User: The target is 50S ribosomal protein L19 from Candidatus Roizmanbacteria. Its site is a patch of strands and loops with hydrophobic, polar and charged side chains.

Target sequence: MANHIIVKDVDCKIGDTIKISYSFKEGDKFKKQIFQGILLAIKGEGNNRMITVRKLSHDNLGIERIFPVISPFIESVTVVKHGVVRRSKLYFIRKLSESELRDRLT

Starting minibinder: GESEEEKLQKAQARVYARMFFLYVKKERGEKLTPEEEKEVDEIMEEGKKVFGDINGETLKEMLESMKQMYKEMKQ

A model of the two together, with the target as the first chain:
């Protein structure tokens, strides 16, 4: 149903490559992280929405992260590249990445 | 004034942040205070209320997101 979502005032569409900067304080340190990948899925409704972002690389084969839209730990979102990917191709990419990971481990 | 939607969103964000704080503290082996132990159940119930999550599926996915975030912290 939903093909796009506004996260931190940025309109993100399924198929886009997005960069998510998030941060939190751990002990006496302020930790910042960046997760960049393809927006694969939007689940839920309203403020319950969760996005799934998949990073594809040799070192991070098929790693997916789930981010709640309302997470206070998200600092910013940037659309790095707009993509139009058919749903069947997104599904295939996910399955291939899982297979690639398995192959590399054996 | 804040709209009712903005108030709800702030409550949801607060619940999520508080859940993460408690989760991290337990994962590091830190002892929760008696008040914090009691709060675990209370924050879960509040979460169901502010997210409208009758069966807890939204809260379960948020906890999974927290686990992923915590694992990245440790790397």
């Amino acid at each position: 149903m939903a093909n796009h979502i506004i996260v931190k005032d940025v309109d993100c569409k399924i198929g886009d490559t997005i960069k998510i900067s998030y941060s939190f304080k751990e002990g006496d340190k302020f930790k910042k992280q960046i997760f960049q990948g393809i927006l694969l899925a939007i689940k839920g409704e309203g403020n319950n929405r969760m996005i799934t972002v998949r990073k594809l690389s040799h070192d991070n084969l098929g790693i997916e992260r789930i981010f709640p839209v309302i997470s206070p730990f998200i600092e910013s979102v940037t659309v790095v590249k707009h993509g139009v990917v058919r749903r069947s191709k997104l599904y295939f990419i996910r399955k291939l990445s899982e297979s690639e990971l398995r192959d590399r481990l054996t | 004034g804040e709209s009712e939607e903005e108030k709800l969103q702030k409550a949801q964000a607060r619940v999520y942040a508080r859940m993460f704080f408690l989760y991290v503290k337990k994962e590091r082996g830190e002892k929760l205070t008696p008040e914090e132990e009691k709060e675990v159940d209370e924050i879960m119930e509040e979460g169901k209320k502010v997210f409208g999550d009758i069966n807890g599926e939204t809260l379960k996915e948020m906890l999974e997101s927290m686990k992923q975030m915590y694992k990245e912290m440790k790397q």

How do they fit together?

Expert: The binder's first helix lies against target Pro68, Pro72 and Phe73, and its second reaches target Asn48. The third covers target Met50 and Ile66 and forms salt bridges with Lys43 and Arg65. Every structure and outcome here is a computed prediction, with nothing measured in a lab.

User: So if I change the binder's glutamine 68 to tryptophan, does binding go down?

Expert: No, predicted binding goes up, and this mutant becomes the incumbent, the design to build on. Glutamine, in the third helix, rests on target Arg65 and hydrogen-bonds to the Ile66 backbone. Tryptophan keeps both contacts and adds target Tyr22 and Phe67. Its broad ring probably suits this aromatic patch, outweighing contacts lost elsewhere.

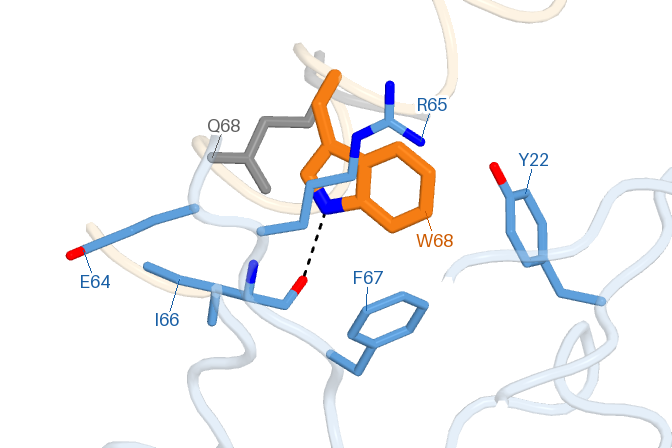
Glutamine 68 to tryptophan near target Tyr22, Arg65 and Phe67, with the old side chain gray, the new orange and target residues blue. Only one of the repeated predictions is pictured each time, with dashes for its possible hydrogen bonds; the description keeps to bonds found in a majority of the models.

User: I only have budget for improvements. Does alanine 17 to glutamate with glutamate 61 to leucine qualify?

Expert: It doesn't; predicted binding falls sharply. Leucine still touches target Met50 and Ile66 but cannot keep the salt bridge to Lys43. Binder position 17, in the first helix, only grazes the target either way. The lost charge pair may matter, though the two changes aren't separated.

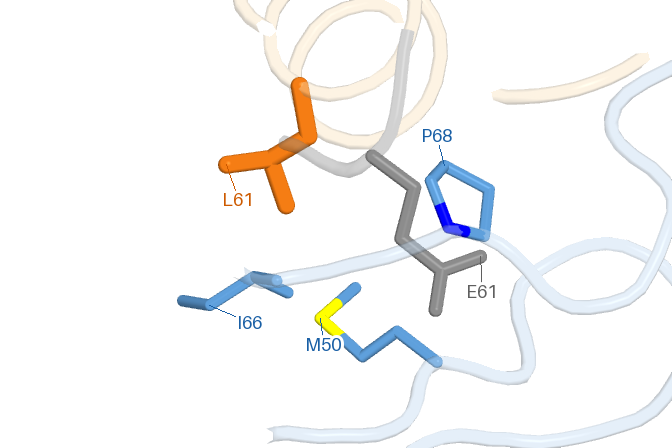
Glutamate 61 to leucine near target Met50, Ile66 and Pro68, with the old binder overlaid on the new pose.

User: Could alanine 17 to arginine weaken the interaction?

Expert: Yes, it is predicted to weaken it greatly. Arginine reaches target Phe73, which alanine only brushes, but the binder shifts, and its Gln12 leaves target Asn47 and Ile70 while its Tyr16 leaves Pro68. In this design, the longer side chain seems to unseat the first helix.

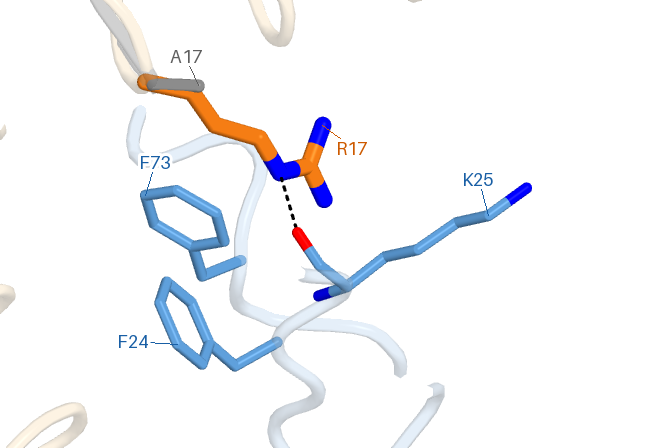
Alanine 17 to arginine near target Phe24, Lys25 and Phe73, with the old binder overlaid on the new pose.

User: If I introduce phenylalanine 51 to isoleucine and glutamate 61 to aspartate, does binding go down?

Expert: Yes, predicted binding drops steeply. Aspartate preserves the contacts with target Lys43, Met50 and Ile66. Isoleucine, in the second helix, still meets target Ile70, but its backbone no longer hydrogen-bonds to Asn48, a possible cause.

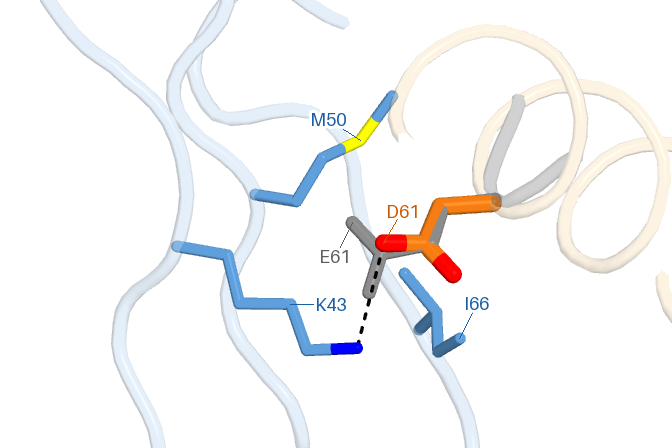
Glutamate 61 to aspartate beside target Lys43, Met50 and Ile66.

User: Does arginine 28 to lysine with methionine 69 to tyrosine earn a place in my budget?

Expert: It doesn't; expected binding is far lower. In the incumbent, Arg28 pairs with target Glu26 and Met69 rests on target Phe73. The mutant cannot be placed reliably on the target, so its contacts offer no explanation.

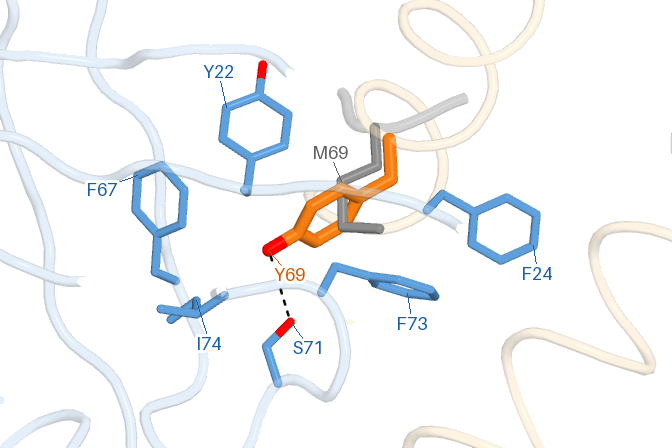
Methionine 69 to tyrosine near target Tyr22, Phe24 and Phe73.

User: Could glutamate 61 to arginine, glutamate 64 to phenylalanine and glutamate 72 to methionine weaken the interaction?

Expert: Yes, the prediction is much weaker, with no dependable binding arrangement. Binder Glu61 and Glu72 normally pair with target Lys43 and Arg65, while binder Glu64 only skims Ile66. Removing acids that face positive charges, and adding a positive charge there, plausibly does the damage.

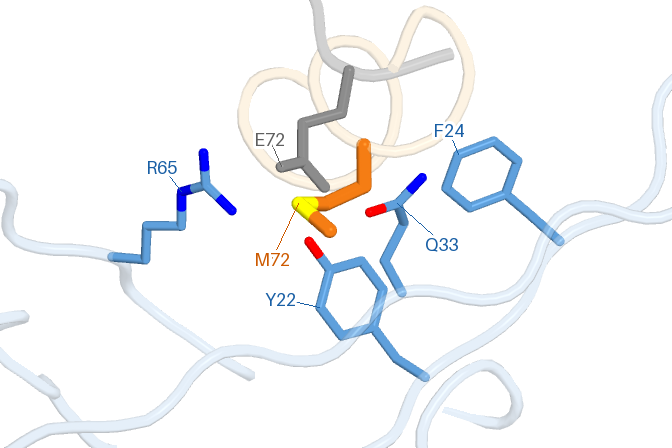
Glutamate 72 to methionine near target Tyr22 and Arg65, with the mutant overlaid on the earlier pose.

User: So if I change serine 65 to tryptophan, does binding go down?

Expert: Yes, predicted binding plunges, and the binder's placement becomes uncertain. The small serine in the third helix sits against target Pro68, where there may be no room for a double ring.

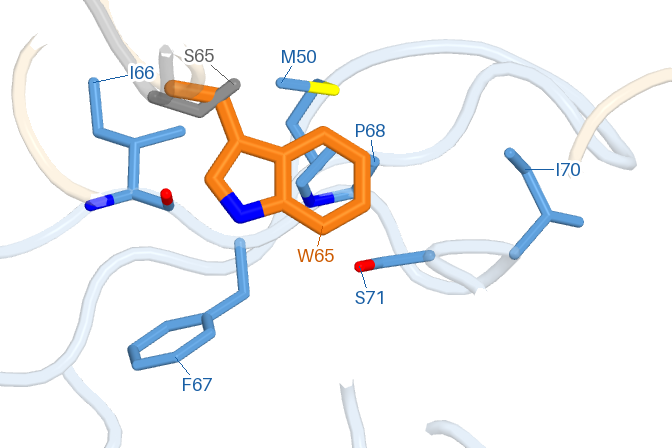
Serine 65 to tryptophan near target Met50, Ile66 and Pro68, with the mutant overlaid on the earlier pose.

User: Does glutamate 5 to tyrosine qualify as an improvement?

Expert: It doesn't; computed binding goes far down. Neither side chain, early in the first helix, holds a steady target contact. Binder Gln12 and Tyr16 lose packing while new backbone hydrogen bonds form to target Asn47 and Asn48, but nothing at the changed position explains why.

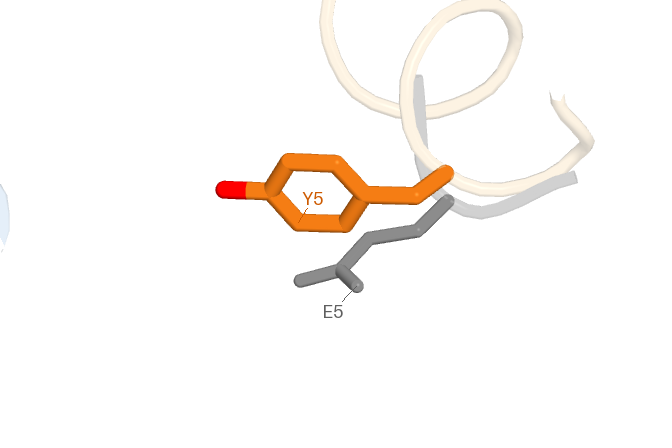
Glutamate 5 to tyrosine, with the old binder overlaid on the new pose and no target residue close enough to draw.

User: Could methionine 62 to valine weaken the interaction?

Expert: Yes, a large loss is predicted, and no trustworthy complex emerges. Methionine reaches from the third helix to target Met50. Valine is shorter, branched and less suited to helices, any of which might undermine that contact.

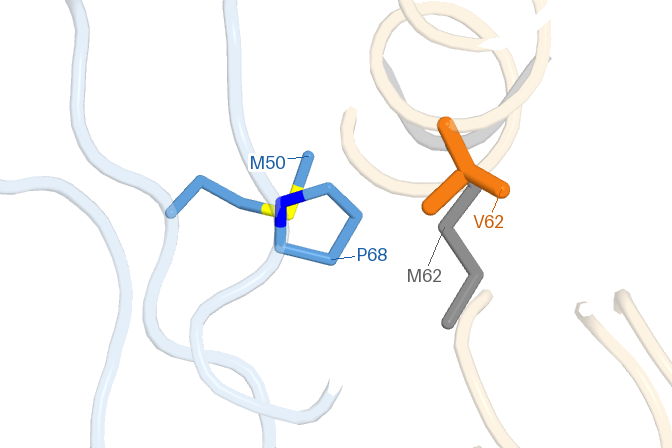
Methionine 62 to valine near target Met50 and Pro68.

User: If I introduce glutamate 61 to aspartate and glutamate 72 to aspartate, does binding go down?

Expert: No, modelled binding goes up, and both changes join Trp68 in the incumbent. The shorter acids keep the salt bridges to target Lys43 and Arg65. Binder Asp72 also retains the hydrogen bond to target Tyr22, stops packing against Arg65, and gains a bond from its backbone to Lys31. Shorter side chains may lose less freedom on pairing, but neither change can take sole credit.

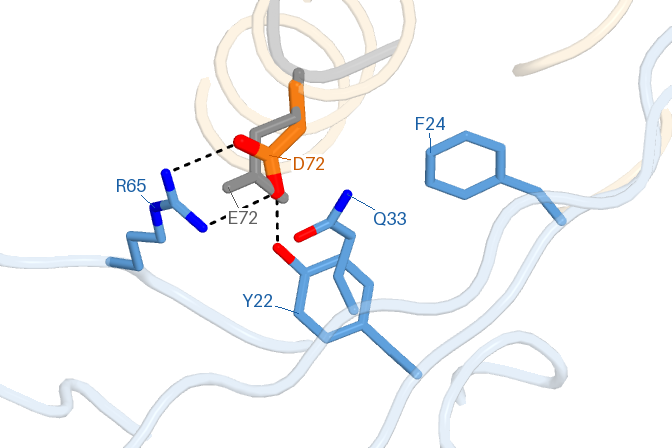
Glutamate 72 to aspartate near target Tyr22, Phe24 and Arg65.

User: Is alanine 13 to tyrosine with methionine 73 to tryptophan worth my budget?

Expert: It isn't; predicted binding falls a long way. Tyrosine adds target Ile70 to alanine's Pro72 contact, and tryptophan keeps target Phe24 and Glu26 while adding packing against Lys31. However, binder Gln9 loses target Asn47, and binder Ala17 loses Phe73. The added bulk may spoil the wider fit.

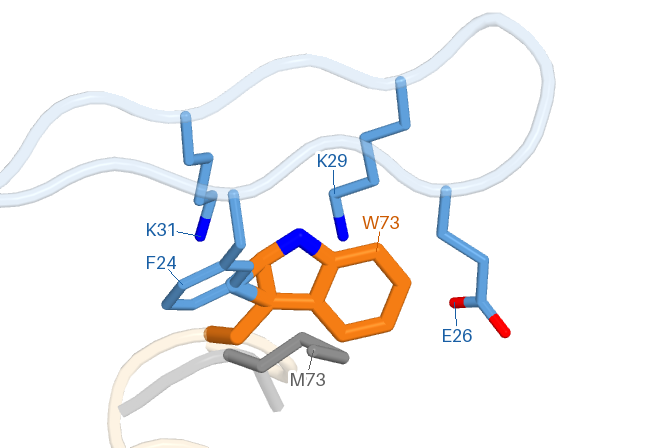
Methionine 73 to tryptophan near target Phe24, Glu26 and Lys31.

User: Could glutamine 9 to asparagine, alanine 17 to serine and methionine 62 to arginine weaken the interaction?

Expert: Yes, it is expected to be far weaker. Asparagine keeps the hydrogen bond to target Asn47 but loses the packing, serine slips to the edge of target Phe73, and arginine trades target Met50 for a hydrogen bond to Asn48. All three give up packing, which may explain the decline.

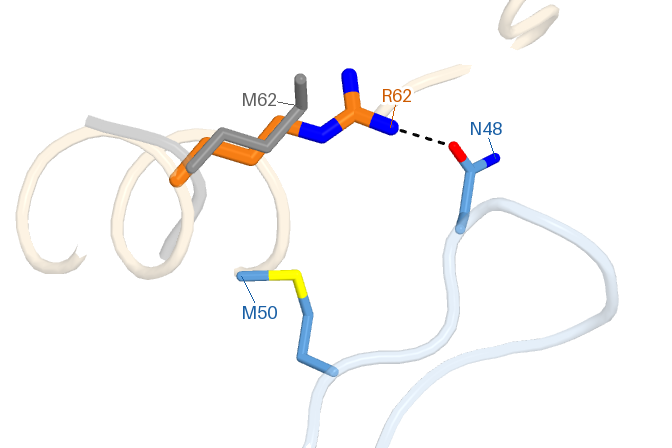
Methionine 62 to arginine near target Asn48 and Met50.

User: If I introduce tyrosine 16 to phenylalanine, aspartate 61 to tyrosine and aspartate 72 to glutamate, does binding go down?

Expert: Yes, predicted binding drops heavily, and the binder shifts. Phenylalanine keeps target Phe73 but loses Pro68 and Pro72. The new tyrosine gains target Pro68 but forfeits the Lys43 salt bridge, and glutamate leaves Tyr22, Lys31 and Arg65. Since glutamate reaches target Arg65 in earlier designs, that loss probably reflects the shift.

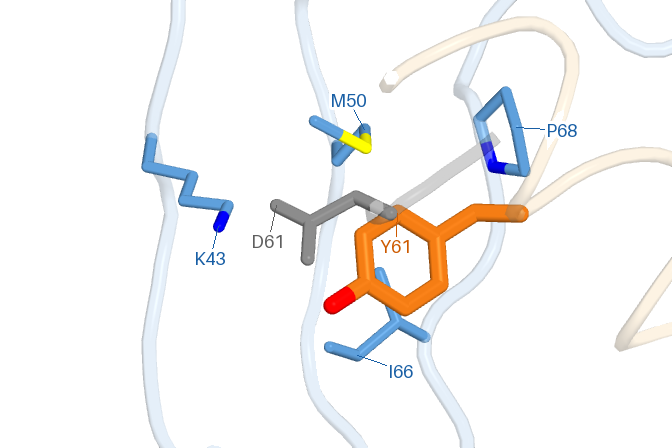
Aspartate 61 to tyrosine near target Lys43, Met50, Ile66 and Pro68.

User: Does phenylalanine 51 to isoleucine alone qualify for my budget?

Expert: It doesn't; modelled binding is much lower. Contact with target Ile70 survives, but this position's backbone bond to Asn48 disappears again, and binder Gln9 lets go of target Asn47. New contacts from neighboring binder residues to that loop apparently don't compensate.

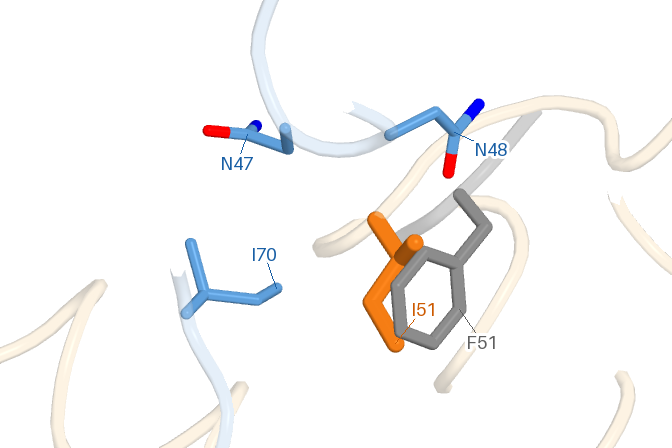
Phenylalanine 51 to isoleucine near target Asn47, Asn48 and Ile70.

User: Could arginine 28 to valine, aspartate 61 to glutamine and methionine 69 to glycine weaken the interaction?

Expert: Yes, a severe weakening is predicted, with the binder repositioned. Valine and glutamine lose the salt bridges to target Glu26 and Lys43, and glycine has no side chain to lay on target Phe73. Any of these losses could contribute.

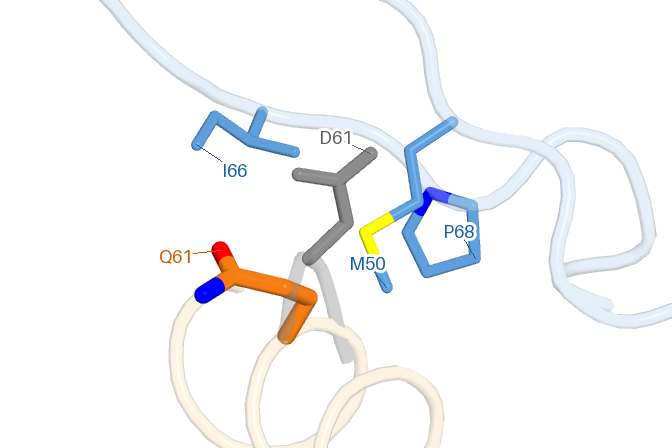
Aspartate 61 to glutamine near target Met50, Ile66 and Pro68, with the old binder overlaid on the new pose.

User: So if I introduce tryptophan 68 to glutamate and aspartate 72 to glutamate, does binding go down?

Expert: Yes, computed binding drops sharply. Binder position 68 loses target Tyr22, Phe67 and the Ile66 backbone bond, and scarcely reaches Arg65. Binder Glu72 keeps the salt bridge to target Arg65 but not the bonds to Tyr22 and Lys31. Losing the ring is a likely contributor, though it isn't isolated here.

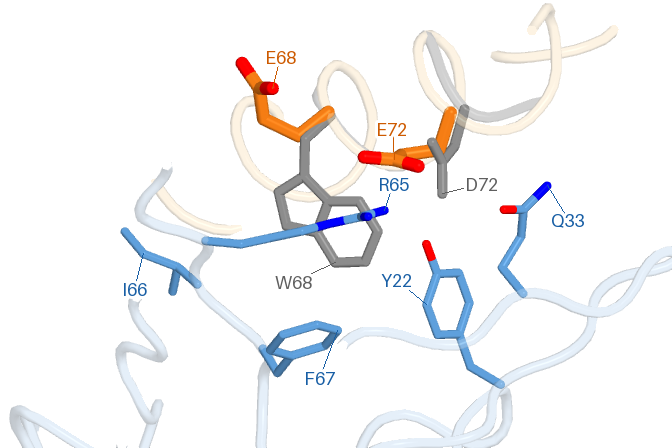
Tryptophan 68 to glutamate and aspartate 72 to glutamate near target Tyr22, Arg65 and Phe67.

User: Do alanine 17 to arginine, phenylalanine 51 to isoleucine and threonine 58 to isoleucine together qualify as an improvement?

Expert: They qualify; predicted binding goes up, and all three enter the incumbent. Arginine adds target Pro72 to alanine's Phe73 contact. Binder Ile51 moves from target Ile70 onto Asn48, bonding backbone to backbone, and binder Ile58 presses on that same asparagine, which threonine hardly reaches. Binder Gln9 loses target Asn47.

The changes at 17 and 51 each fare far worse alone, so their value appears to depend on context. Ile58 may support the new fit, but no mutant tests it alone.

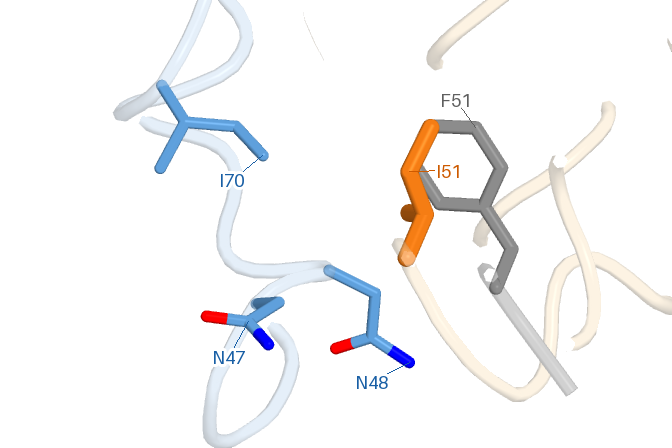
Phenylalanine 51 to isoleucine beside target Asn47, Asn48 and Ile70.

User: Which design is best overall?

Expert: The incumbent with Arg17, Ile51, Ile58, Asp61, Trp68 and Asp72, which is predicted to bind far better than the start, with a confidently modelled interface.

Its sequence: GESEEEKLQKAQARVYRRMFFLYVKKERGEKLTPEEEKEVDEIMEEGKKVIGDINGEILKDMLESMKWMYKDMKQ

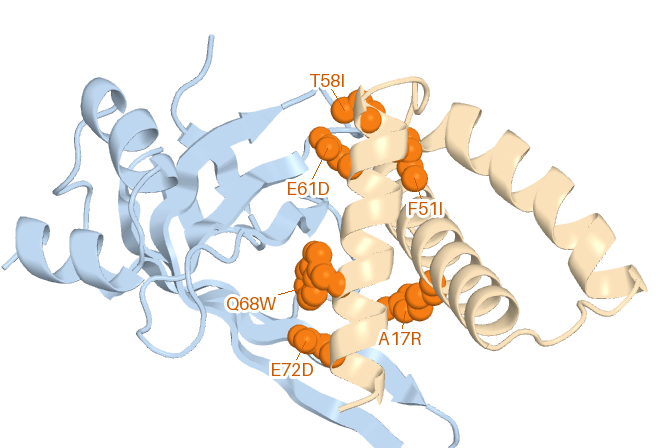
The final complex, with the target pale blue, the binder pale orange and side chains that differ from the start as orange spheres.

User: What does this target want from a binder?

Expert: The predictions favor a third helix that combines packing with two acids. That means tryptophan at 68 against target Tyr22, Arg65 and Phe67, and acids at 61 and 72, best as a pair of aspartates, facing target Lys43 and Arg65. They also favor keeping a small residue at 65, and methionines at 62 and 69 against target Met50 and Phe73.

On the first helix, the best design keeps Tyr16 over target Pro68 and Pro72, and Arg28 paired with target Glu26. Binder Arg17, Ile51 and Ile58 are favored as a set, the arginine on target Pro72 and Phe73 and the isoleucines on Asn48.

The predictions argue against tryptophan at 65, valine at 62, either Arg17 or Ile51 alone, and combinations that remove the salt bridges or enlarge both 13 and 73. Even a position away from the interface, such as 5, cannot be assumed safe to change.